# Substitutions in a Minibinder for an Fe/B12 Periplasmic-Binding Domain-Containing Protein from Actinomycetes

Target, which may be one domain of the full protein: MHDESVHDVRDPWVGPETDPRRRLVELDPEEAPRRRLVELGPEEALRLLSGTPLGRIVFTRHALPAIRPVHHIVDGGDIVIRTHEDAALTTRAEEAGAHGVVVAYEADDIDLRTRLGWSVVVTGYCRLVTDPQAAARYKAVLHPWTDQHMEQVVRIRPDLITGIRLTRAD

Starting design, a minibinder of 70 residues: MDEEEIEEFIQILVLVFLKKRREFGIFPDLEDIEDFLVSILKSSPLFSGYSEEEIRSMVKRIMRRVRELQ

Backbone model:
Amino acid sequence: MHDESVHDVRDPWVGPETDPRRRLVELDPEEAPRRRLVELGPEEALRLLSGTPLGRIVFTRHALPAIRPVHHIVDGGDIVIRTHEDAALTTRAEEAGAHGVVVAYEADDIDLRTRLGWSVVVTGYCRLVTDPQAAARYKAVLHPWTDQHMEQVVRIRPDLITGIRLTRAD
Amino acid sequence: MDEEEIEEFIQILVLVFLKKRREFGIFPDLEDIEDFLVSILKSSPLFSGYSEEEIRSMVKRIMRRVRELQ
Repeated sequence: MHDESVHDVRDPWVGPETDPRRRLVELDPEEAPRRRLVELGPEEALRLLSGTPLGRIVFTRHALPAIRPVHHIVDGGDIVIRTHEDAALTTRAEEAGAHGVVVAYEADDIDLRTRLGWSVVVTGYCRLVTDPQAAARYKAVLHPWTDQHMEQVVRIRPDLITGIRLTRAD
Repeated sequence: MDEEEIEEFIQILVLVFLKKRREFGIFPDLEDIEDFLVSILKSSPLFSGYSEEEIRSMVKRIMRRVRELQ
């Protein structure tokens, strides 16, 4: 169904609601509870992201995002994750040095049945953590799930924090 | 930020929110994504040197590009 073939299963128009209003209500699925999108402030958004165990790092290489679940922590407002030393992101971060690589980091907790919850996207620069003592401290709290070659640590400084909450429309 | 980085910043956001639209059914129309992205970008200090019209133009162009790379 394209965007304007609204509901091919229902008859949205029943003859004139002689008392026509009754009919229209019963036939229009758009009368179901709608969700309101409420923008979250950056502090609340970062707090929600900090409280969830997994996020997804997004960057562009060859036009498409890579989406992998990654454990993270939030330290001083920055997002910290481990990466594989041969990963594309690590290679780009090494080449970019102190300038860093533009990335997004996202986390969400939306119930697909109710469509209630929240979604957070952080956009900013991702840089390698080059201080060995700092990297070691982060690795001690960031446990790899599957790959023991995740020996690099990157830090994402948020430049834009976008948070939305899906609530009931009232 | 130089112009290439600005476009990459916007492209990442477009990709992310197009994916969220598919996953969660938010932003029923693509113009809703455009309006949302313009709003958040306009509020960002990184984009303070751009008018709303300029930001919207960049978002529209990049949304078209991303959709054509499907």

Every structure and every outcome described here is computed; nothing has been measured.

## The charged end of the first helix

The variant Lys19Arg/Phe24Tyr is predicted to be beneficial, and both substitutions enter the working design. Position 19, in the later part of the binder's first helix, lies against the target's Ile67 and close to its like-charged Arg56. Arginine keeps both relationships and adds a salt bridge to target Glu106. Position 24, further along the same helix, rests on target Asp108, Ile110 and Leu112; tyrosine retains this packing and gains a hydrogen bond to Asp108. An aromatic ring carrying a hydroxyl plausibly suits a site that is part hydrophobic and part acidic, although the two substitutions are not tested separately.

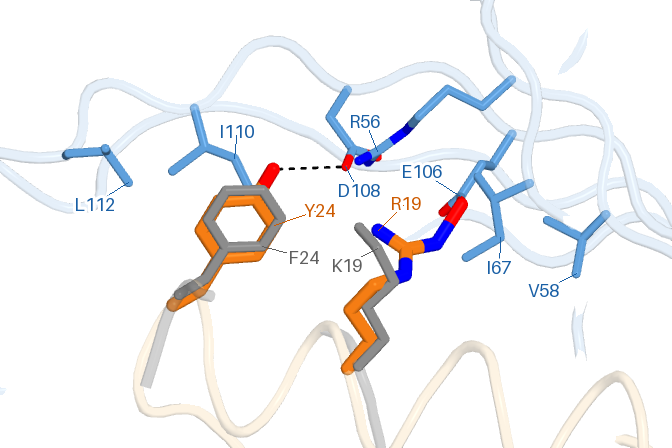
Close-up of Lys19Arg and Phe24Tyr near target Arg56, Glu106 and Asp108, with the old side chains gray, the new ones orange and the target's residues blue. Dashes in these pictures mark polar contacts in a single prediction; some don't hold up in repeat predictions, and the text doesn't count them.

## The first helix across the hydrophobic strands

The variant Glu8Asp/Ile12Met/Leu13Tyr is strongly disfavored by the calculation, and the working design stands. In that design, Glu8 hydrogen-bonds to target Thr60 and forms a salt bridge with target Arg92, Ile12 sits on target Val102, Val103 and Ala104, and Leu13 only brushes Val121, Thr123 and Leu160. The model finds no reliable placement for the variant, so its new contacts cannot be read. Tyrosine's added bulk at position 13 may be hard to accommodate, but the contacts do not show which substitution matters.

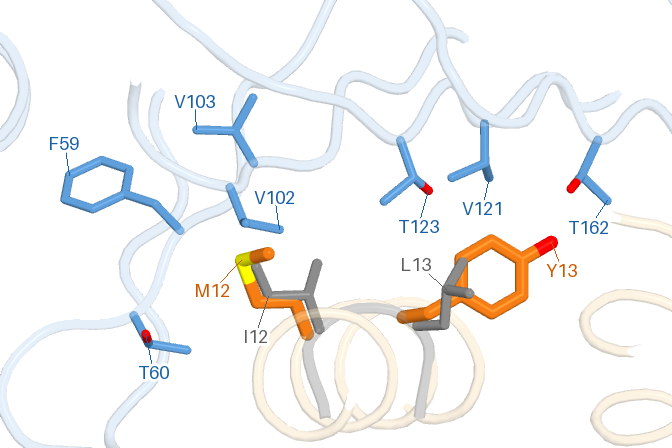
Close-up of Ile12Met and Leu13Tyr, with the variant laid onto the earlier design's pose, near target Val102, Val103 and Val121.

Phe9Met/Phe17Leu is predicted to be deleterious and is set aside. Phe9 packs against the target's Val102, Thr123 and Leu160; methionine loses the contact with Val102. Phe17 lies on target Val121, where leucine makes no lasting contact. Small gains appear elsewhere, including Ile12 against target Val58, but they do not offset the predicted loss. The likeliest reason is the removal of broad aromatic surface from a hydrophobic region, with the two positions' shares unresolved.

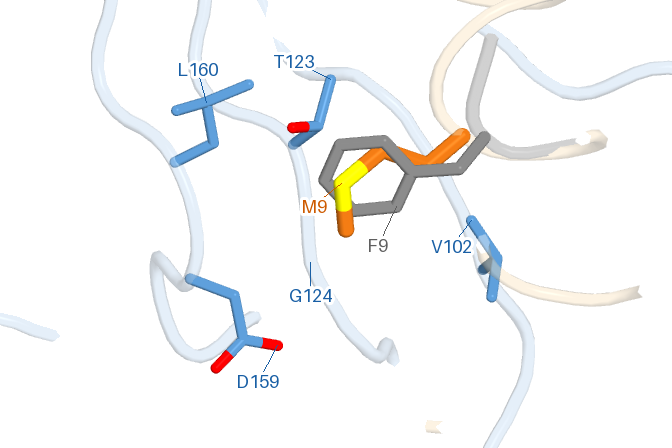
Close-up of Phe9Met near target Val102, Thr123 and Leu160.

## Positions 2, 28 and 43

The variant Asp2Ser/Pro28Ser/Ser43Asn is predicted to be neutral, and the working design is unchanged. Asp2 and Pro28 are in loops and Ser43 is in the second helix. None holds a lasting contact with the target, before or after substitution, which fits the absence of a clear effect.

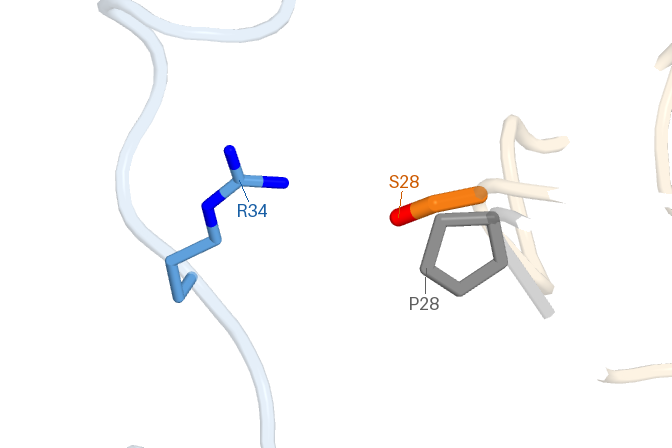
Close-up of Pro28Ser, with target Arg34 drawn.

## The early and middle turns of the first helix

With Leu13Gln/Val16Ala, the modelled interface deteriorates sharply, and the working design is kept. Val16 normally packs on the target's Val58 and Val121, beside the light contacts of Leu13. Glutamine brings polarity to this hydrophobic surface and alanine removes bulk, so either could plausibly weaken it. The variant's position on the target is too uncertain for its contacts to decide between them.

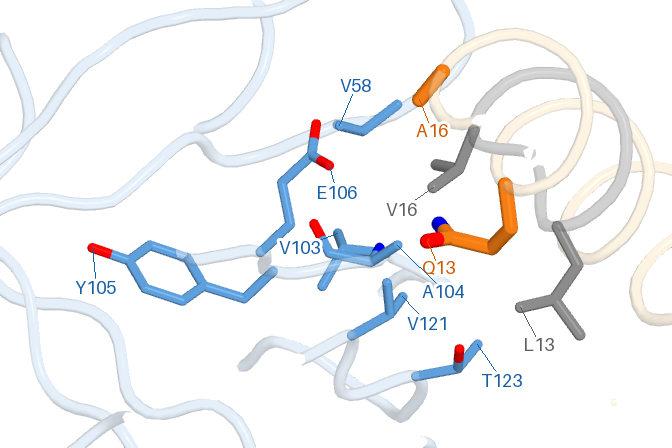
Close-up of Leu13Gln and Val16Ala, with the variant laid onto the earlier design's pose, near target Val58, Val121 and Thr123.

Glu5Asn/Phe17Leu/Ile40Val is also strongly disfavored and is not adopted. Glu5, near the start of the first helix, hydrogen-bonds to and packs on target His99 and Tyr125. Asparagine keeps only the hydrogen bond to Tyr125. Leucine at position 17 again loses Val121, while valine at position 40, in the second helix, preserves the isoleucine's contacts with target Leu160 and Thr162. The contacts therefore point towards positions 5 and 17, where a charge and an aromatic ring are lost, without separating them.

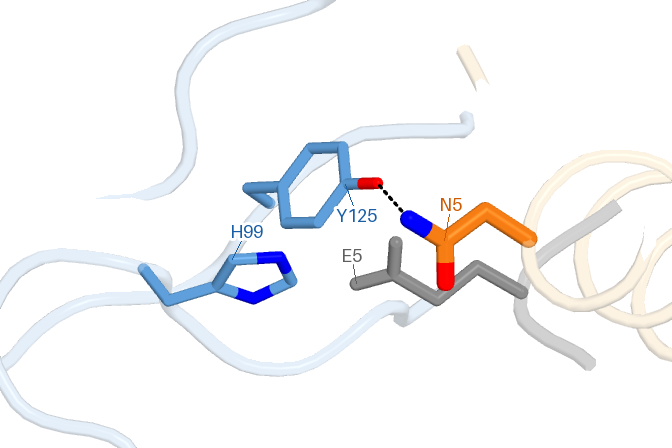
Close-up of Glu5Asn near target His99 and Tyr125.

The variant Met1Leu/Glu8Arg is predicted to be strongly deleterious, so neither substitution is retained. Met1 merely grazes target Tyr125, and leucine does not hold even that contact. At position 8, arginine gives up the hydrogen bond to Thr60 and the salt bridge with Arg92, leaving slight contact with His99 and Val102. Placing a positive charge where a negative one faced target Arg92 is a reasonable explanation. Glu5 also loses its packing on His99 and Tyr125.

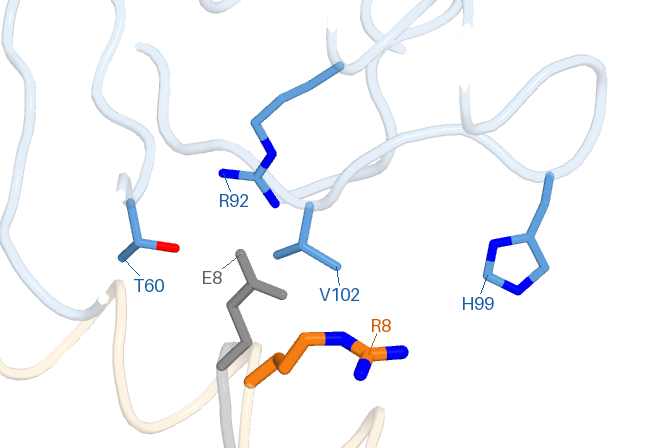
Close-up of Glu8Arg near target Thr60, Arg92, His99 and Val102.

Glu5Lys/Leu13Met/Val16Leu fares no better: the modelled interface deteriorates severely, and the working design stays in place. The substitutions reverse the charge beside target His99 and Tyr125, alter the light contact at position 13, and enlarge the side chain that fits against target Val58 and Val121. No trustworthy arrangement emerges for the variant, so the contacts cannot explain the result or assign it to one position.

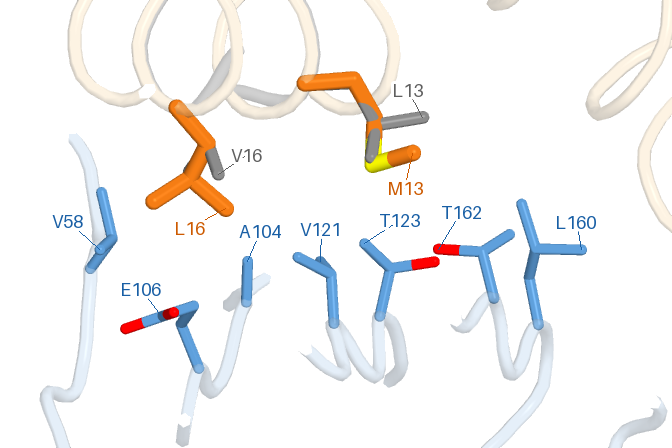
Close-up of Leu13Met and Val16Leu near target Val58, Val121 and Leu160.

## The first helix and the loop beyond it

The variant Lys20Phe/Tyr24Met is strongly disfavored by the calculation and is not carried forward. Lys20 forms salt bridges with the target's Glu106 and Asp108 and a hydrogen bond to Ser119. Phenylalanine replaces these with packing on Glu106, Ser119 and Val121. At position 24, methionine still meets Ile110 and Leu112 but loses both the hydrogen bond to Asp108 and the packing on it. The probable cause is that acidic target residues lose their charged and polar partners.

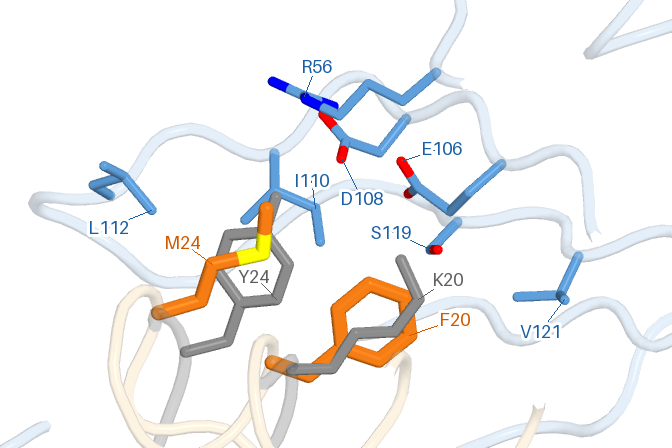
Close-up of Lys20Phe and Tyr24Met near target Glu106, Asp108 and Ser119.

Glu8Val/Arg19Thr/Phe27Trp is predicted to be strongly deleterious, leaving the working design as before. Valine retains contact with target Val102 but cannot replace Glu8's polar links to Thr60 and Arg92. Threonine at position 19 loses the salt bridge to Glu106 and the packing on Ile67. In the loop after the first helix, tryptophan keeps Phe27's contact with target Leu37 and adds Ile164. The visible losses thus lie at positions 8 and 19, where charge disappears, though a penalty from the larger ring is not excluded.

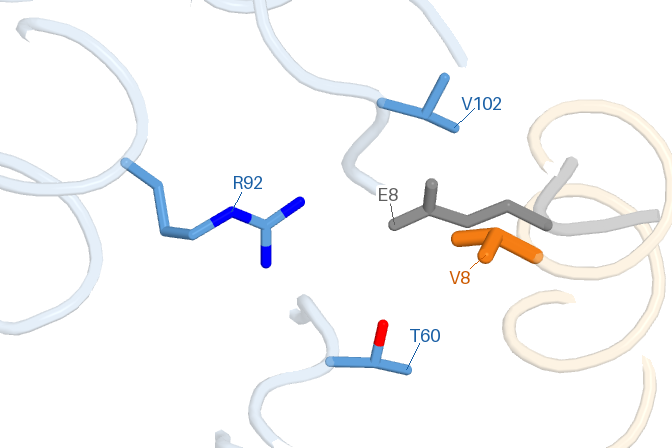
Close-up of Glu8Val near target Thr60, Arg92 and Val102.

For Glu5Val/Phe17Trp, the prediction is deleterious, and the working design remains. Tryptophan keeps the contact with target Val121 and adds packing on Thr162 and Ile164, with a hydrogen bond to Thr162. Valine, by contrast, loses Glu5's hydrogen bonds to His99 and Tyr125 and only skims Val102 and Tyr125. The lost polar contacts at position 5 may outweigh the gains at position 17, but the pair does not prove it.

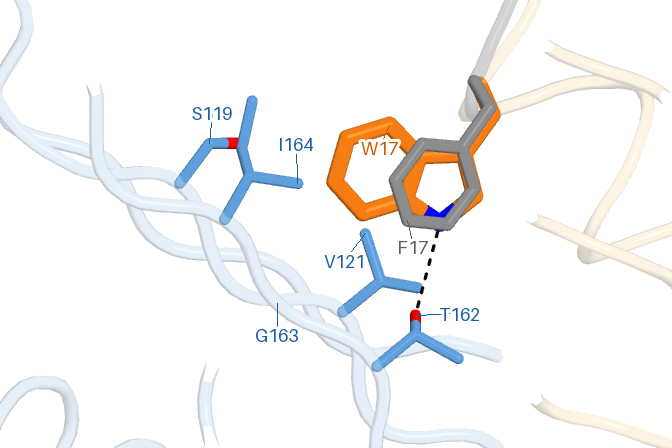
Close-up of Phe17Trp, with the old binder laid onto the new pose, near target Val121, Thr162 and Ile164.

The variant Arg19Tyr/Phe27Ile/Phe36Glu is strongly disfavored and is set aside. Tyrosine at position 19 hydrogen-bonds to and packs on target Arg56, yet the salt bridge to Glu106 is gone. Isoleucine at position 27 loses Leu37. In the second helix, Phe36 packs on target Glu39, Thr162 and Ile164; glutamate holds none of these contacts. A negative charge near Glu39, in place of an aromatic ring, is a likely contributor among three confounded changes.

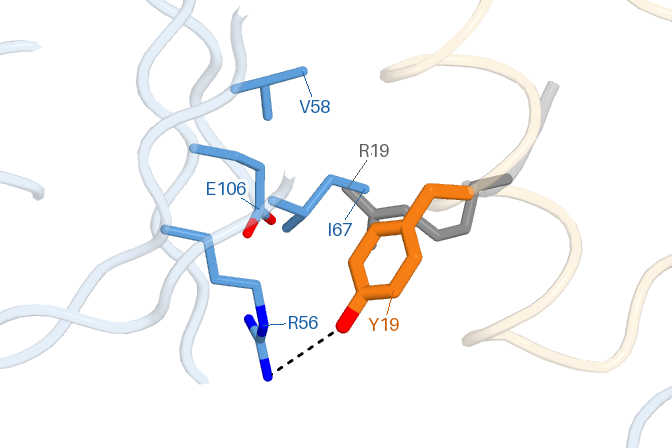
Close-up of Arg19Tyr near target Arg56, Ile67 and Glu106.

Phe9His/Val16Thr produces a large predicted deterioration, and the working design is retained. Histidine gains a hydrogen bond to target Asp159 and touches Val102 and Tyr125, but loses Thr123 and Leu160. Threonine keeps Val121 and loses Val58. Both substitutions bring polarity to a largely hydrophobic surface, which may cost more than the new hydrogen bond returns. Glu5 and Glu8 also lose contacts nearby.

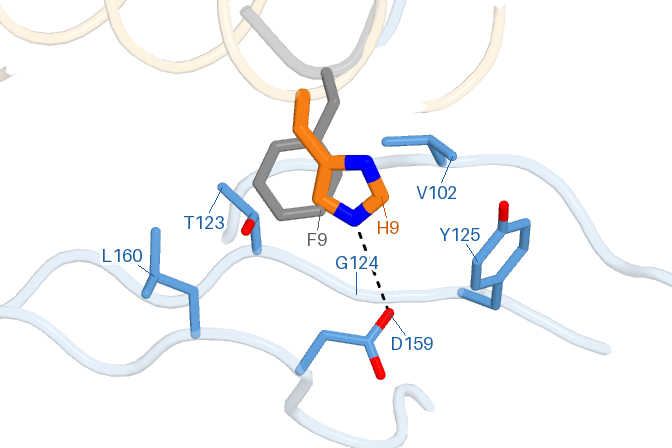
Close-up of Phe9His near target Val102, Asp159 and Leu160.

The variant Glu5Asp/Tyr24Phe/Phe27Ser is predicted to be strongly deleterious and is rejected. The shorter aspartate keeps the hydrogen bonds to target His99 and Tyr125 but no longer packs on His99. Phenylalanine at position 24 preserves the packing there while losing the hydrogen bond to Asp108. Serine, small and polar, leaves target Leu37 without its aromatic partner. The last two losses offer a plausible account, but their shares cannot be divided.

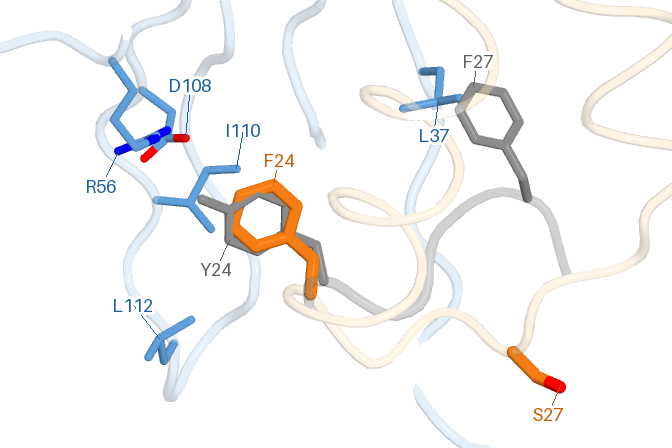
Close-up of Tyr24Phe and Phe27Ser near target Leu37, Asp108 and Ile110.

Glu8Leu/Phe27Tyr is likewise strongly disfavored, and neither substitution is kept. Leucine packs on target Thr60 but forfeits the hydrogen bond there and the salt bridge with Arg92. Tyrosine at position 27 exchanges Leu37 for Ile164. Lys20 gains packing on Glu106 and Val121, without rescuing the prediction. Loss of charge opposite Arg92 is one likely factor; the shifted loop contact may be another.

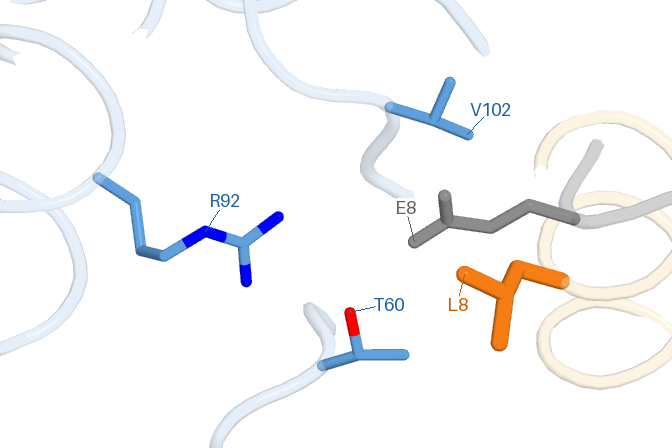
Close-up of Glu8Leu near target Thr60, Arg92 and Val102.

With Glu23Asp/Leu46Glu, the modelled interface deteriorates greatly, and the working design persists. Glu23, late in the first helix, sits close to the like-charged target Asp108; aspartate instead makes slight contact with Leu112. Leu46, in a later loop, packs on target Asp159. Glutamate still does so, but sets one negative charge near another, a probable source of repulsion. The salt bridge between Arg19 and target Glu106 is also lost.

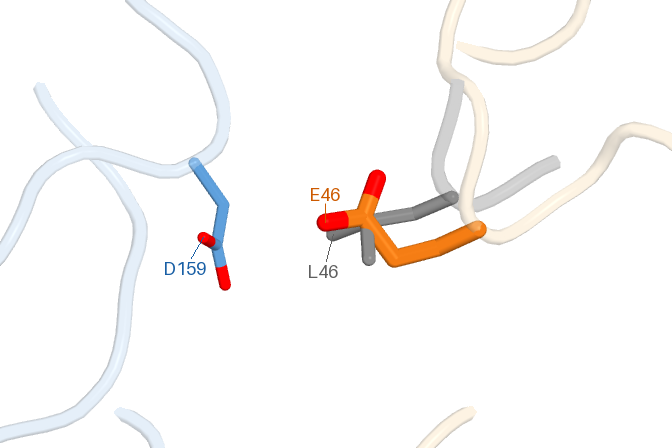
Close-up of Leu46Glu near target Asp159.

## The second helix and its partners in the first

The variant Glu8Lys/Ile40Phe is predicted to be strongly deleterious and is not adopted. Lysine at position 8 has no stable target contact, and Glu5 loses its packing on His99 and Tyr125. Phenylalanine at position 40 keeps the contacts with target Leu160 and Thr162, so the visible losses lie in the first helix. Charge reversal near Arg92 is a possible reason, though the larger ring may carry a cost the contacts do not reveal.

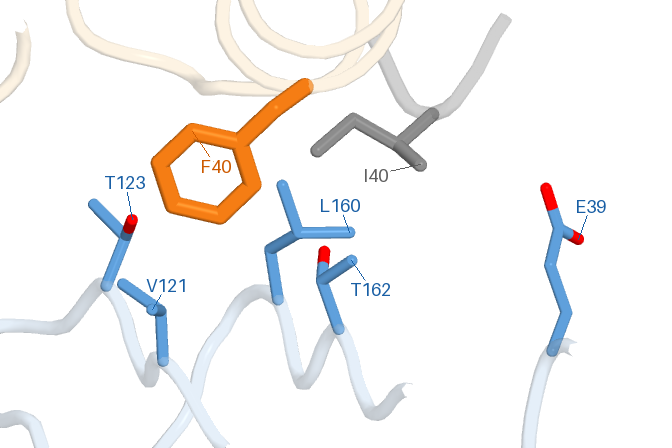
Close-up of Ile40Phe near target Leu160 and Thr162.

Glu8Lys/Ser39His is predicted to be neutral, and the working design does not change. Lysine again loses Glu8's polar links, and Glu5 again loses its packing. In the second helix, however, histidine gains a hydrogen bond to target Glu39, which Ser39 hardly reaches. This gain may offset the losses at position 8. Alternatively, Glu8Lys may cost little by itself, which would shift suspicion for the preceding result towards Ile40Phe.

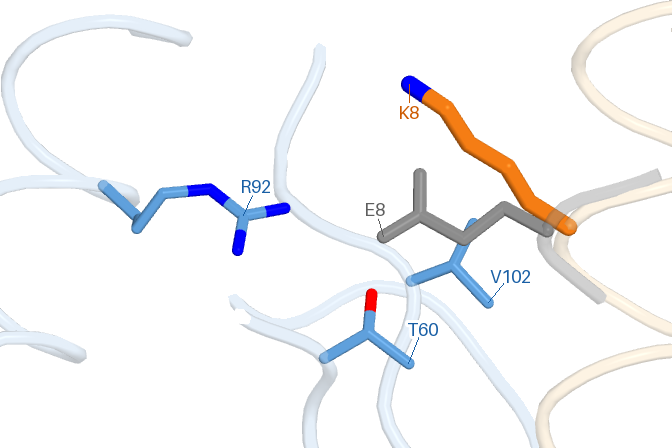
Close-up of Glu8Lys near target Thr60, Arg92 and Val102.

The variant Ile12Val/Asp32Glu/Ser39His is predicted to be beneficial, and all three substitutions join the working design. Valine keeps target Val103 and Ala104 and exchanges Val102 for Phe59. Glutamate at position 32, in the second helix, makes only slight contact with target Glu17. Histidine at position 39 both hydrogen-bonds to and packs on Glu39. This polar aromatic partner for an acidic residue is the clearest local gain, but the improvement belongs to the combination. Gln11 and Leu15 also gain contacts with target Thr60 and Val58, while Glu8 loses its hydrogen bond to Thr60.

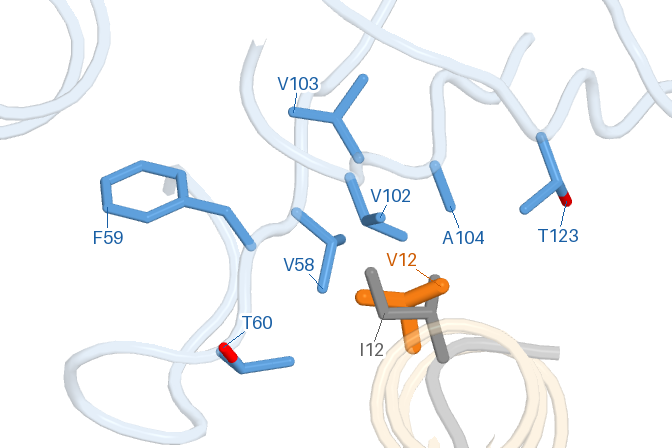
Close-up of Ile12Val near target Phe59, Val102, Val103 and Ala104.

## The complete interface

The overall best is this last working design, which carries Ile12Val, Lys19Arg, Phe24Tyr, Asp32Glu and Ser39His and is predicted to be far better than the starting design.

Final design: MDEEEIEEFIQVLVLVFLRKRREYGIFPDLEEIEDFLVHILKSSPLFSGYSEEEIRSMVKRIMRRVRELQ

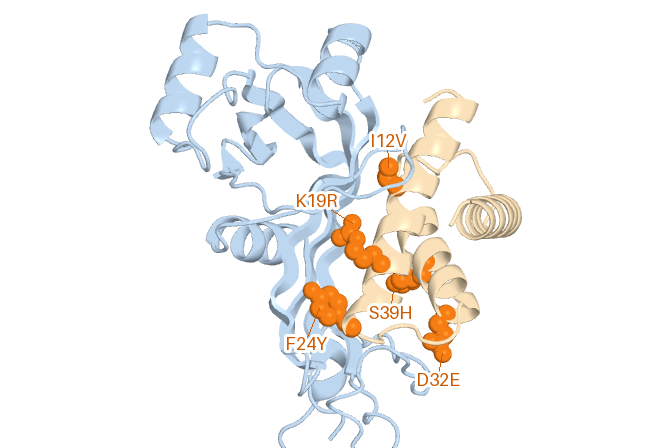
The whole final complex, with the target pale blue, the binder pale orange and the side chains that differ from the start shown as orange spheres.

## What this target wants from a binder

The predictions favor a first helix that is hydrophobic in its middle and charged towards its end. Phe9, Val16 and Phe17 cover target residues such as Val58, Val102, Val121 and Leu160, and every variant altering them is disfavored, though always in combination. Extra contact is not sufficient, as Phe17Trp shows alongside Glu5Val. Position 12 accepts valine in the best combination, whereas all variants at position 13 fare badly.

Towards the helix's end, positive side chains at positions 19 and 20 suit target Glu106 and Asp108, and Tyr24 combines packing with a hydrogen bond to Asp108. Nearer its start, glutamate at position 5 is the favored partner for His99 and Tyr125. Position 8 is less certain: most replacements accompany large losses, but lysine is neutral beside His39, and the final model shows Glu8 meeting only Val102.

Beyond the first helix, the predictions favor phenylalanine at positions 27 and 36, leucine at 46, and histidine at 39 facing target Glu39. Ile40 is best left alone, although its contacts do not explain why. The changes to avoid are polar or shortened side chains on the hydrophobic strands, loss of positive charge near Glu106 and Asp108, and added negative charge near Glu39 or Asp159. Because the substitutions were tested in groups, these remain preferences of the model rather than established rules for each residue.